An arginine on a strand of the target, a DM13 domain-containing protein from Arthrobacter, offers both a positive charge and a long side chain to pack against. It belongs to a site built mostly of strands and loops, which a 92-residue minibinder meets largely through its own strands. All structures and binding outcomes described here are computed predictions, and none has been measured.

Target sequence: MSLLLVAGALSACTPAGAPEGQGGAAATSSPAASASATGHWTEVFEGEFVSQAVTTRGRAVLTVTPGRVELKLANFSTGAGGNLHVHLNPGKLRPKAGEMGLSSSNTFVVAPLKARRGAQSYDLTAMWKELPEVQSVTIYQYSARARRAYGTANLVRRY

Starting binder sequence: EKLSDRFKNIKLLYAEGDILVFKAEEDGLEHAWLKYKDKIVPYDVFIEINGVKRVGEVIKAFVLGKYLYQVALVNKKYYIVKKDIKEILSEN

Structure prediction before any mutation:
């Protein structure tokens, strides 16, 4: 451990020996969060679910406004299985060249899935500033033993 | 069975004896994995900050004694976590 943390940089009062933040400008927080503090405007990102381990259908719609960030699942359905959760990811399913691929790393756990079928929504306002960048939404099955992606929706800005 | 038959984009984090720790993609999703002999289990690192749970990016791993140590990166900060390997295997 000391080798990885060797840069006595952990002499900081927290594990705040932030990676020497030279990795590009810190990915701006969520695309509109800072700007939304000053006006009445809306950005919408959306995509269709693509089935992975289980048939999963529907559309994810992320709406960002000055005071609220909301994720909706529309016309949604997925398969049987307990302990399903909604994650936001910085990568995409089947990325194009140059795009980050889907990884469990750096994802945010939104909440347990409210229902396997039907419209539902999740308030992301409190967590939005913590996200480095959101590129997709995945429905995960959790267990003590396994993680399985049921399906993923890549999010693209809508005009 | 080779790991390449099941996994894509394998990135080794640690190897010693019967233990491999790696990141790899299965079914379009990258996880951190622990392999001990013939058993392969996913092992994500959860970090909770300000009441928000997220999955850390494991960038380094090693074994010391009976523990698997992992260094995870979350929001440009490093966290070290440890867990008994026996517990990891029994949970999966």
């Amino acid at each position: 451990m000391s080798l990885l943390l060797v840069a006595g940089a952990l002499s900081a009062c927290t594990p705040a020996g932030a990676p020497e933040g030279q990795g590009g400008a810190a990915a701006t927080s969520s695309p509109a969060a800072s700007a939304s503090a000053t006006g009445h405007w809306t950005e919408v990102f959306e995509g269709e679910f693509v089935s992975q381990a289980v048939t999963t259908r529907g559309r994810a719609v992320l709406t960002v406004t000055p005071g609220r960030v909301e994720l909706k699942l529309a016309n949604f359905s997925t398969g049987a299985g307990g302990n399903l959760h909604v994650h936001l990811n910085p990568g995409k399913l089947r990325p194009k060249a140059g795009e980050m691929g889907l990884s469990s790393s750096n994802t945010f756990v939104v909440a347990p899935l409210k229902a396997r079928r039907g419209a539902q929504s999740y308030d992301l306002t409190a967590m939005w500033k913590e996200l480095p960048e959101v590129q997709s939404v995945t429905i995960y099955q959790y267990s003590a033993r396994a993680r399985r992606a049921y399906g993923t929706a890549n999010l693209v800005r809508r005009y | 069975e080779k790991l390449s038959d099941r996994f894509k984009n394998i990135k080794l984090l640690y190897a010693e004896g019967d233990i491999l720790v790696f990141k790899a993609e299965e079914d379009g999703l990258e996880h951190a994995w622990l392999k001990y002999k013939d058993k392969i289990v996913p092992y994500d690192v959860f970090i909770e900050i300000n009441g928000v749970k997220r999955v850390g990016e494991v960038i380094k791993a090693f074994v010391l004694g009976k523990y698997l140590y992992q260094v995870a990166l979350v929001n440009k900060k490093y966290y070290i976590v440890k867990k008994d390997i026996k517990e990891i295997l029994s949970e999966n």

That arginine, target R147, forms a salt bridge with binder D44. Each candidate is made from the current lead, initially the starting binder, and compared with it. All changes are in the binder.

## Candidate 1: K53L/F62L

K53, on strand 5, pairs its backbone with target V109 and packs against it, while F62, on strand 6, has no lasting target contact. The predicted verdict on K53L/F62L is destabilizing for binding, and the starting binder is retained. The candidate cannot be placed reliably on the target, so its contacts explain nothing and neither change can be singled out.

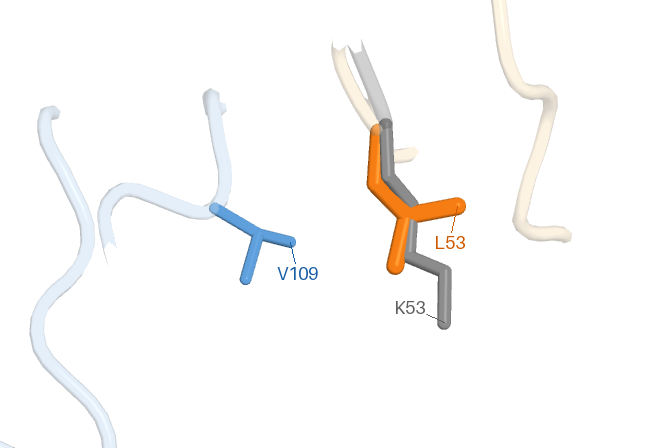
K53L is laid onto the earlier pose beside target V109, with the old side chain gray, the new one orange and the target blue. In every panel, a dashed line is a polar contact in that particular model; some don't hold up in repeat predictions, and the text doesn't count them.

## Candidate 2: E25H

E25, on strand 2, makes no persistent contact with the target. Owing to E25H, the modelled complex strengthens greatly, and this becomes the current lead. H25 packs against target M100 and G101 and hydrogen-bonds to the G101 backbone. As the pose shifts, binder G28 pairs with the target L102 backbone and binder L29 reaches target S104, although binder D44 loses its bond to S104. Histidine probably helps seat the binder along this target strand.

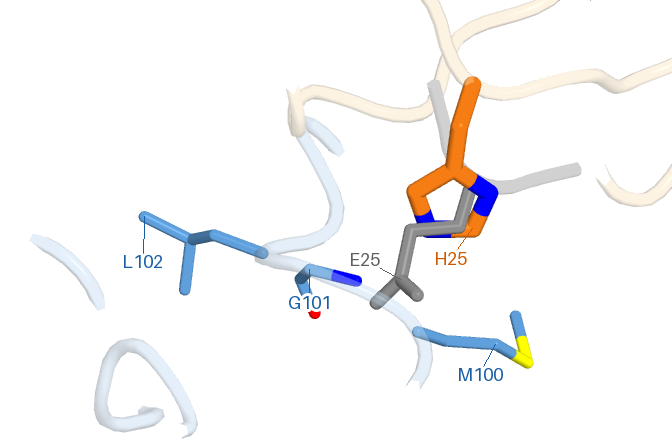
E25H is shown with target M100, G101 and L102.

## Candidate 3: K11E/R54V/K83L

R54, on strand 5, rests against target F108, whereas K11 (strand 1) and K83 (strand 8) have no regular target partners. K11E/R54V/K83L seems to enhance predicted affinity, and all three changes are carried forward. V54 packs against target N106 and F108, and in the adjusted pose binder W33 and N92 meet target R145 and A144, respectively. Valine suits both a strand and an aromatic neighbor, but its contribution cannot be separated from those of E11 and L83, which remain unengaged.

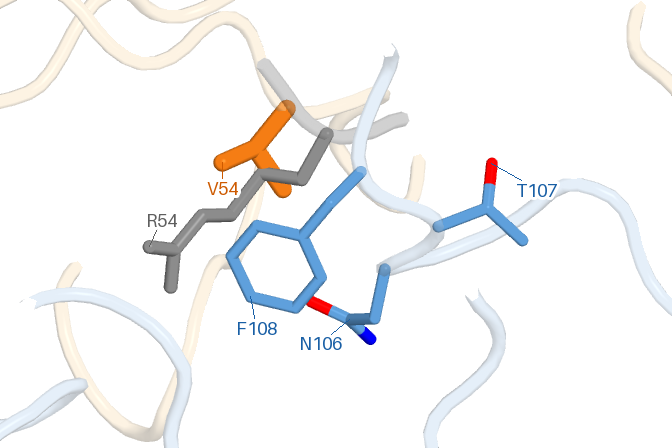
R54V is shown with target N106, T107 and F108, the old binder laid onto the new pose.

## Candidate 4: L73M/E91Q

L73, on strand 7, grazes target N106, and loop residue E91 grazes target A144. Introduced into the current lead, L73M/E91Q produces essentially no net change in predicted binding and is not kept. The pose shifts and M73 makes a backbone hydrogen bond to N106, while Q91 stays marginal. Both replacements roughly preserve size, which may explain the tolerance.

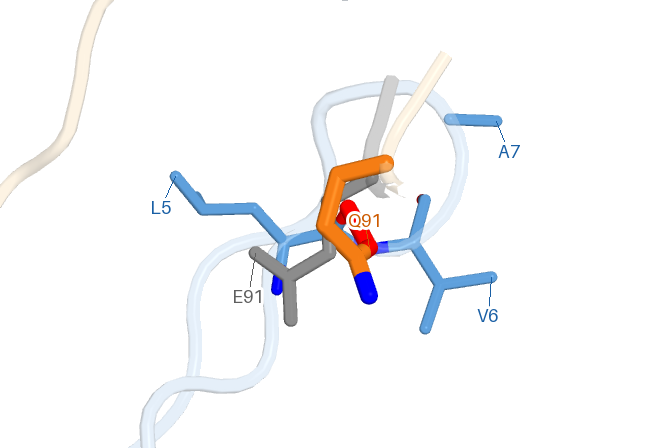
E91Q is shown with target L5, V6 and A7, the old binder laid onto the new pose.

## Candidate 5: E30L

E30, on strand 3, pairs its backbone with target L102 and S104, and both packs against and hydrogen-bonds to target S103. In the prediction, E30L appears to compromise binding severely, and the current lead stands. L30 merely packs against S104, and binder L29 and H31 also lose contacts as the pose moves. Leucine cannot hydrogen-bond through its side chain and may sit poorly on this serine-rich stretch, disturbing the backbone pairing.

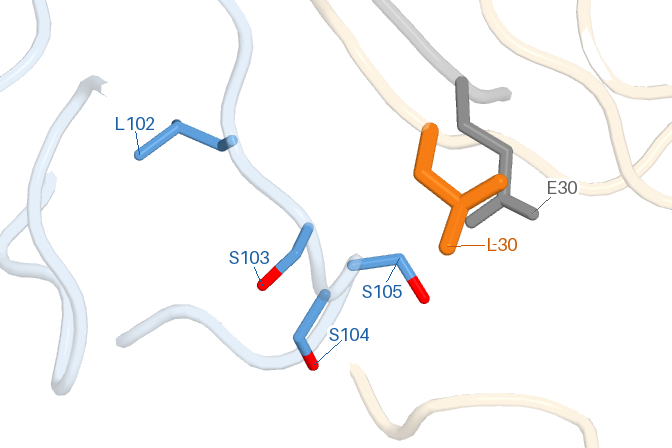
E30L is shown with target L102, S103, S104 and S105.

## Candidate 6: G28H/E91L

The binder is altered by G28H/E91L, at loop positions where G28 pairs with the target L102 backbone and E91 brushes target A144. Its predicted grip is thereby loosened greatly, and the changes are dropped. H28 and L91 keep those contacts, but binder R6 and W33 lose target R145, and binder K8 loses a salt bridge to target E99. Replacing a flexible glycine may displace the binder, although E91L could also contribute.

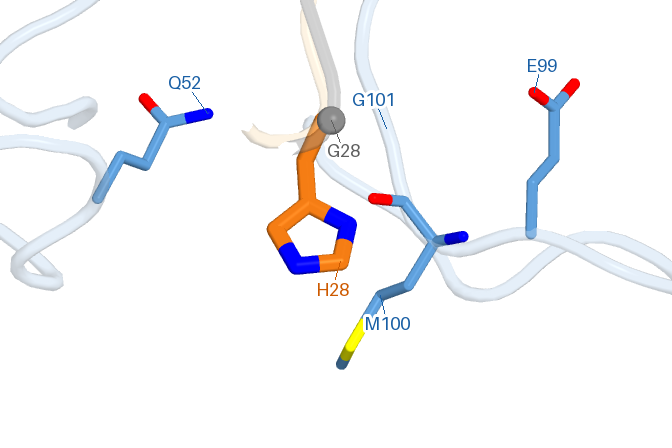
G28H is shown with target Q52, E99, M100 and G101.

## Candidate 7: E30Y

E30Y replaces the glutamate that engages target L102, S103 and S104. The computed verdict is about neutral for binding, so E30 stays. Y30 keeps the L102 pairing and S103 packing, and pairs with target S105 in place of S104 as surrounding contacts rearrange. The negative charge therefore seems dispensable, and tyrosine may fare better than leucine because it preserves backbone pairing.

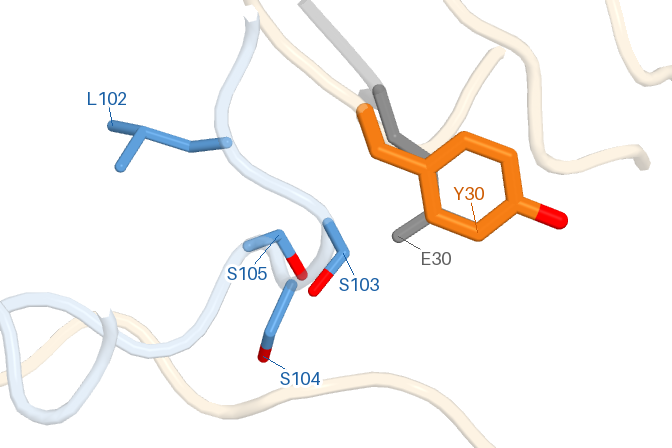
E30Y is shown with target L102, S103, S104 and S105.

## Candidate 8: Y79M

Y79, on strand 8, has no sustained contact with the target. With Y79M, the modelled complex stays much as before, and the change is not adopted. M79 is equally unengaged, which probably explains the result, although a shift in pose takes binder V55 off target S104.

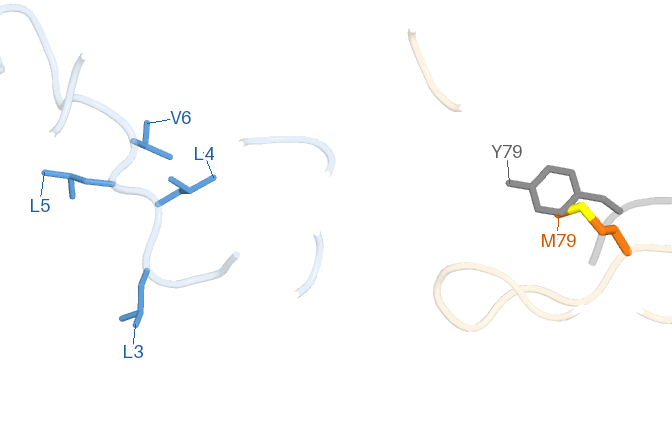
Y79M is shown with target L3, L4, L5 and V6.

## Candidate 9: G56Y

G56, in the loop after strand 5, only skims target S105. G56Y seems to diminish predicted affinity sharply and is discarded. Y56 gains no firmer contact, while in the shifted pose binder E30 loses its packing against target S103 and its pairing with target S104, and binder H31 loses its bond to S104. The loop may need the small size or backbone freedom of glycine.

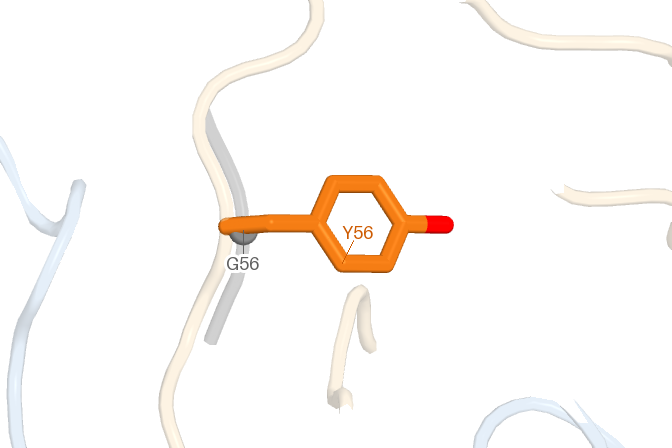
G56Y is shown with the old binder laid onto the new pose and no target residue near enough to draw.

## Candidate 10: V52A/K66D

V52, on strand 5, lies against target F108, M127 and E130, while loop residue K66 has no stable target partner. Introduced into the current lead, V52A/K66D produces a gain in predicted binding, and both changes are kept. A52 contacts only F108, D66 remains unengaged, and binder K8 loses its salt bridge to target E99. These contacts do not explain the gain, which could come from either change.

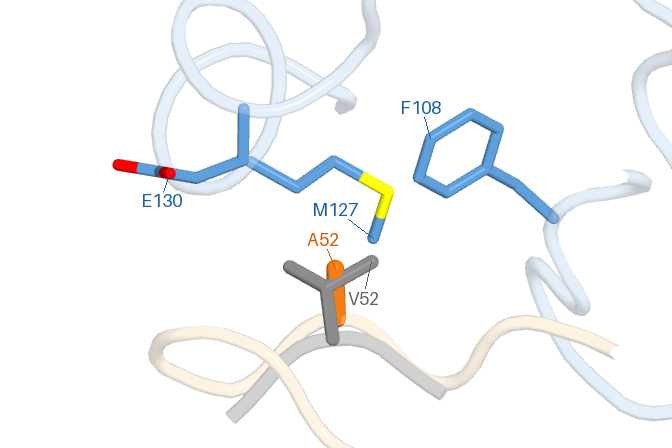
V52A is shown with target F108, M127 and E130, the old binder laid onto the new pose.

## Candidate 11: V41M/P42D/K77N

On strand 4, V41 brushes target A144 and P42 nestles against target R145, A146 and R147; K77, on strand 8, makes no lasting contact. As modelled, V41M/P42D/K77N appears to compromise binding badly and is rejected. D42 gains a salt bridge to R147 and hydrogen bonds to the target backbone, while M41 grazes R145 and N77 stays free. However, binder R6 loses R145, and binder L29 loses target R147 and R148. The new polar contacts may not repay this disruption, though no single change can be blamed.

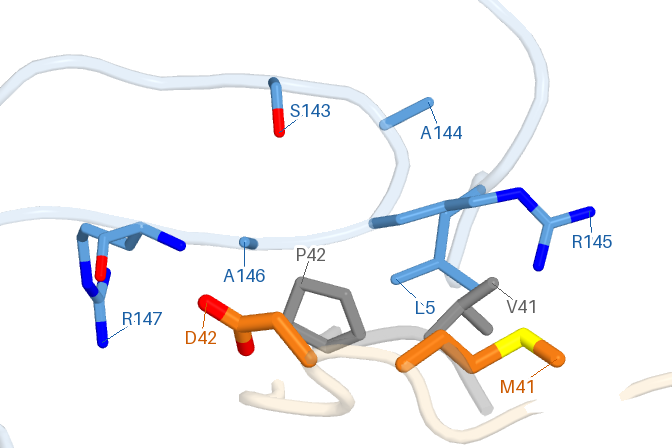
P42D and V41M are shown with target L5 and S143 through R147.

## Candidate 12: L73N

The binder is altered by L73N, at the strand 7 leucine that lightly contacts target N106. Its expected grip is thereby much loosened, so L73 stays. N73 makes a backbone hydrogen bond to N106, but binder L29, W33 and V55 lose packing against target S103, R145 and S104, respectively. Methionine makes the same bond and is tolerated in candidate 4, suggesting that a hydrophobic side chain here supports the binder's own structure.

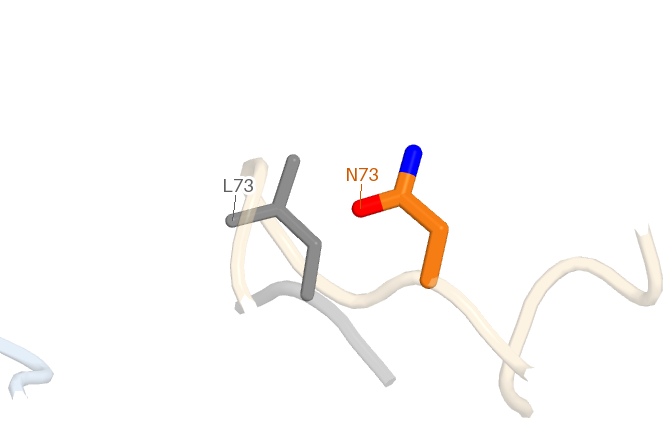
L73N is shown with no target residue close enough to draw.

## Candidate 13: L29V/E30M/I49R

L29, on strand 3, packs broadly against target L102, S103, S104, Y140, R147 and R148. E30 engages target L102 through S104, and I49, on strand 4, skims target E130. L29V/E30M/I49R seems to diminish computed affinity greatly and is set aside. V29 makes only glancing contacts, M30 keeps the backbone pairing, R49 remains peripheral, and binder H31 loses S104. The shorter reach of valine is a plausible cause, but it is not tested alone.

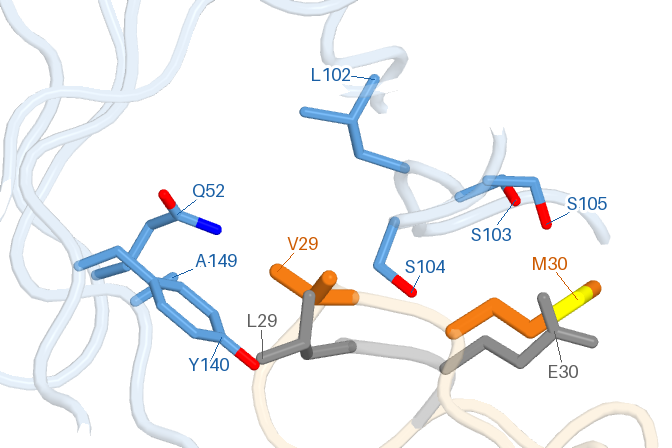
L29V and E30M are shown with target Q52, L102 through S105, Y140 and A149.

## Candidate 14: H31Q

H31, on strand 3, hydrogen-bonds to target S104 and Y140 and packs against target S104 and R147. Owing to H31Q, the predicted complex weakens markedly, and H31 is retained. Q31 keeps only the R147 packing, and binder R6 and L29 also lose contacts. The rigid histidine ring probably bridges the serine and tyrosine in a way that flexible glutamine does not.

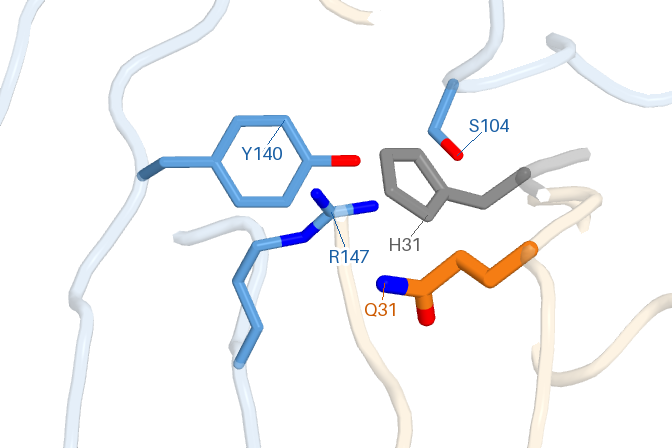
H31Q is shown with target S104, Y140 and R147.

## Candidate 15: E16R

E16, on strand 1, has no consistent target contact. E16R seems to leave predicted affinity about intact and is not carried forward. R16 finds no partner either, so the charge at this position probably matters little.

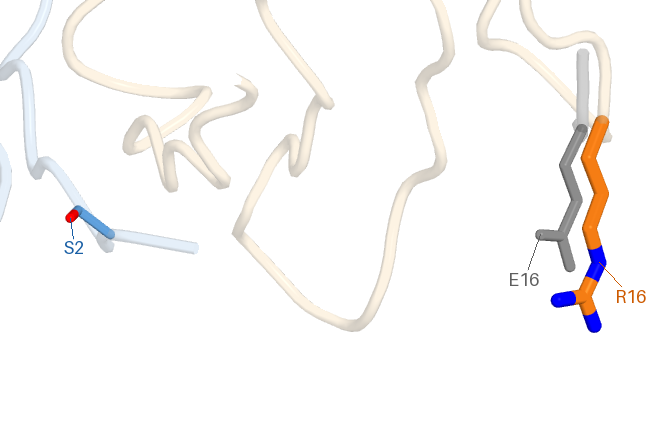
E16R is shown with target S2.

## The resulting design

The best design overall is candidate 10, which carries K11E/E25H/V52A/R54V/K66D/K83L. It is predicted to bind far better than the starting binder, and its interface is modelled with confidence.

Final binder sequence: EKLSDRFKNIELLYAEGDILVFKAHEDGLEHAWLKYKDKIVPYDVFIEINGAKVVGEVIKAFVLGDYLYQVALVNKKYYIVKLDIKEILSEN

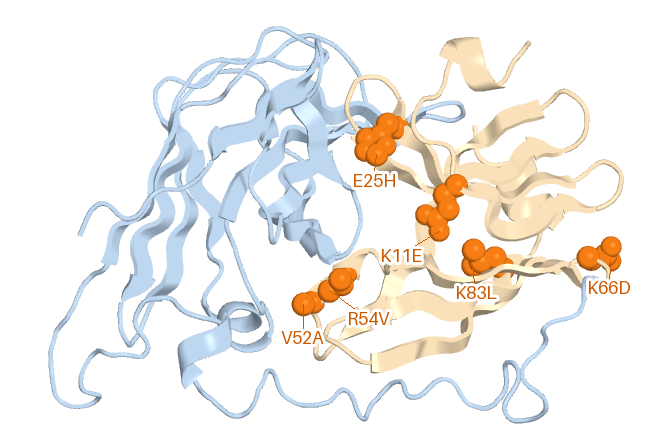
The whole final complex is shown with the target pale blue, the binder pale orange and side chains that differ from the start as orange spheres.

## What this target wants

The predictions favor backbone pairing along the target's L102 to V109 stretch, with binder G28 and E30 at one end and K53 and V55 at the other. They favor histidine at binder position 25, the only gain traced to a single change, although its partner in the final model is target K96. Leucine at 29 and histidine at 31 link target S104 to Y140 and R147, while binder P42 packs against R147 and D44 meets its charge. Position 30 accepts glutamate or tyrosine. Small nonpolar residues at 52 and 54 suit target F108, though each arrives with other changes.

The predictions disfavor leucine at binder position 30, glutamine at 31, tyrosine in place of G56 and asparagine in place of hydrophobic L73. Replacing G28, L29, P42 or K53 also looks risky, on the weaker evidence of combined changes. A new hydrogen bond or salt bridge appears to be worth little when it comes at the cost of established contacts around target S104 and R145 to R148.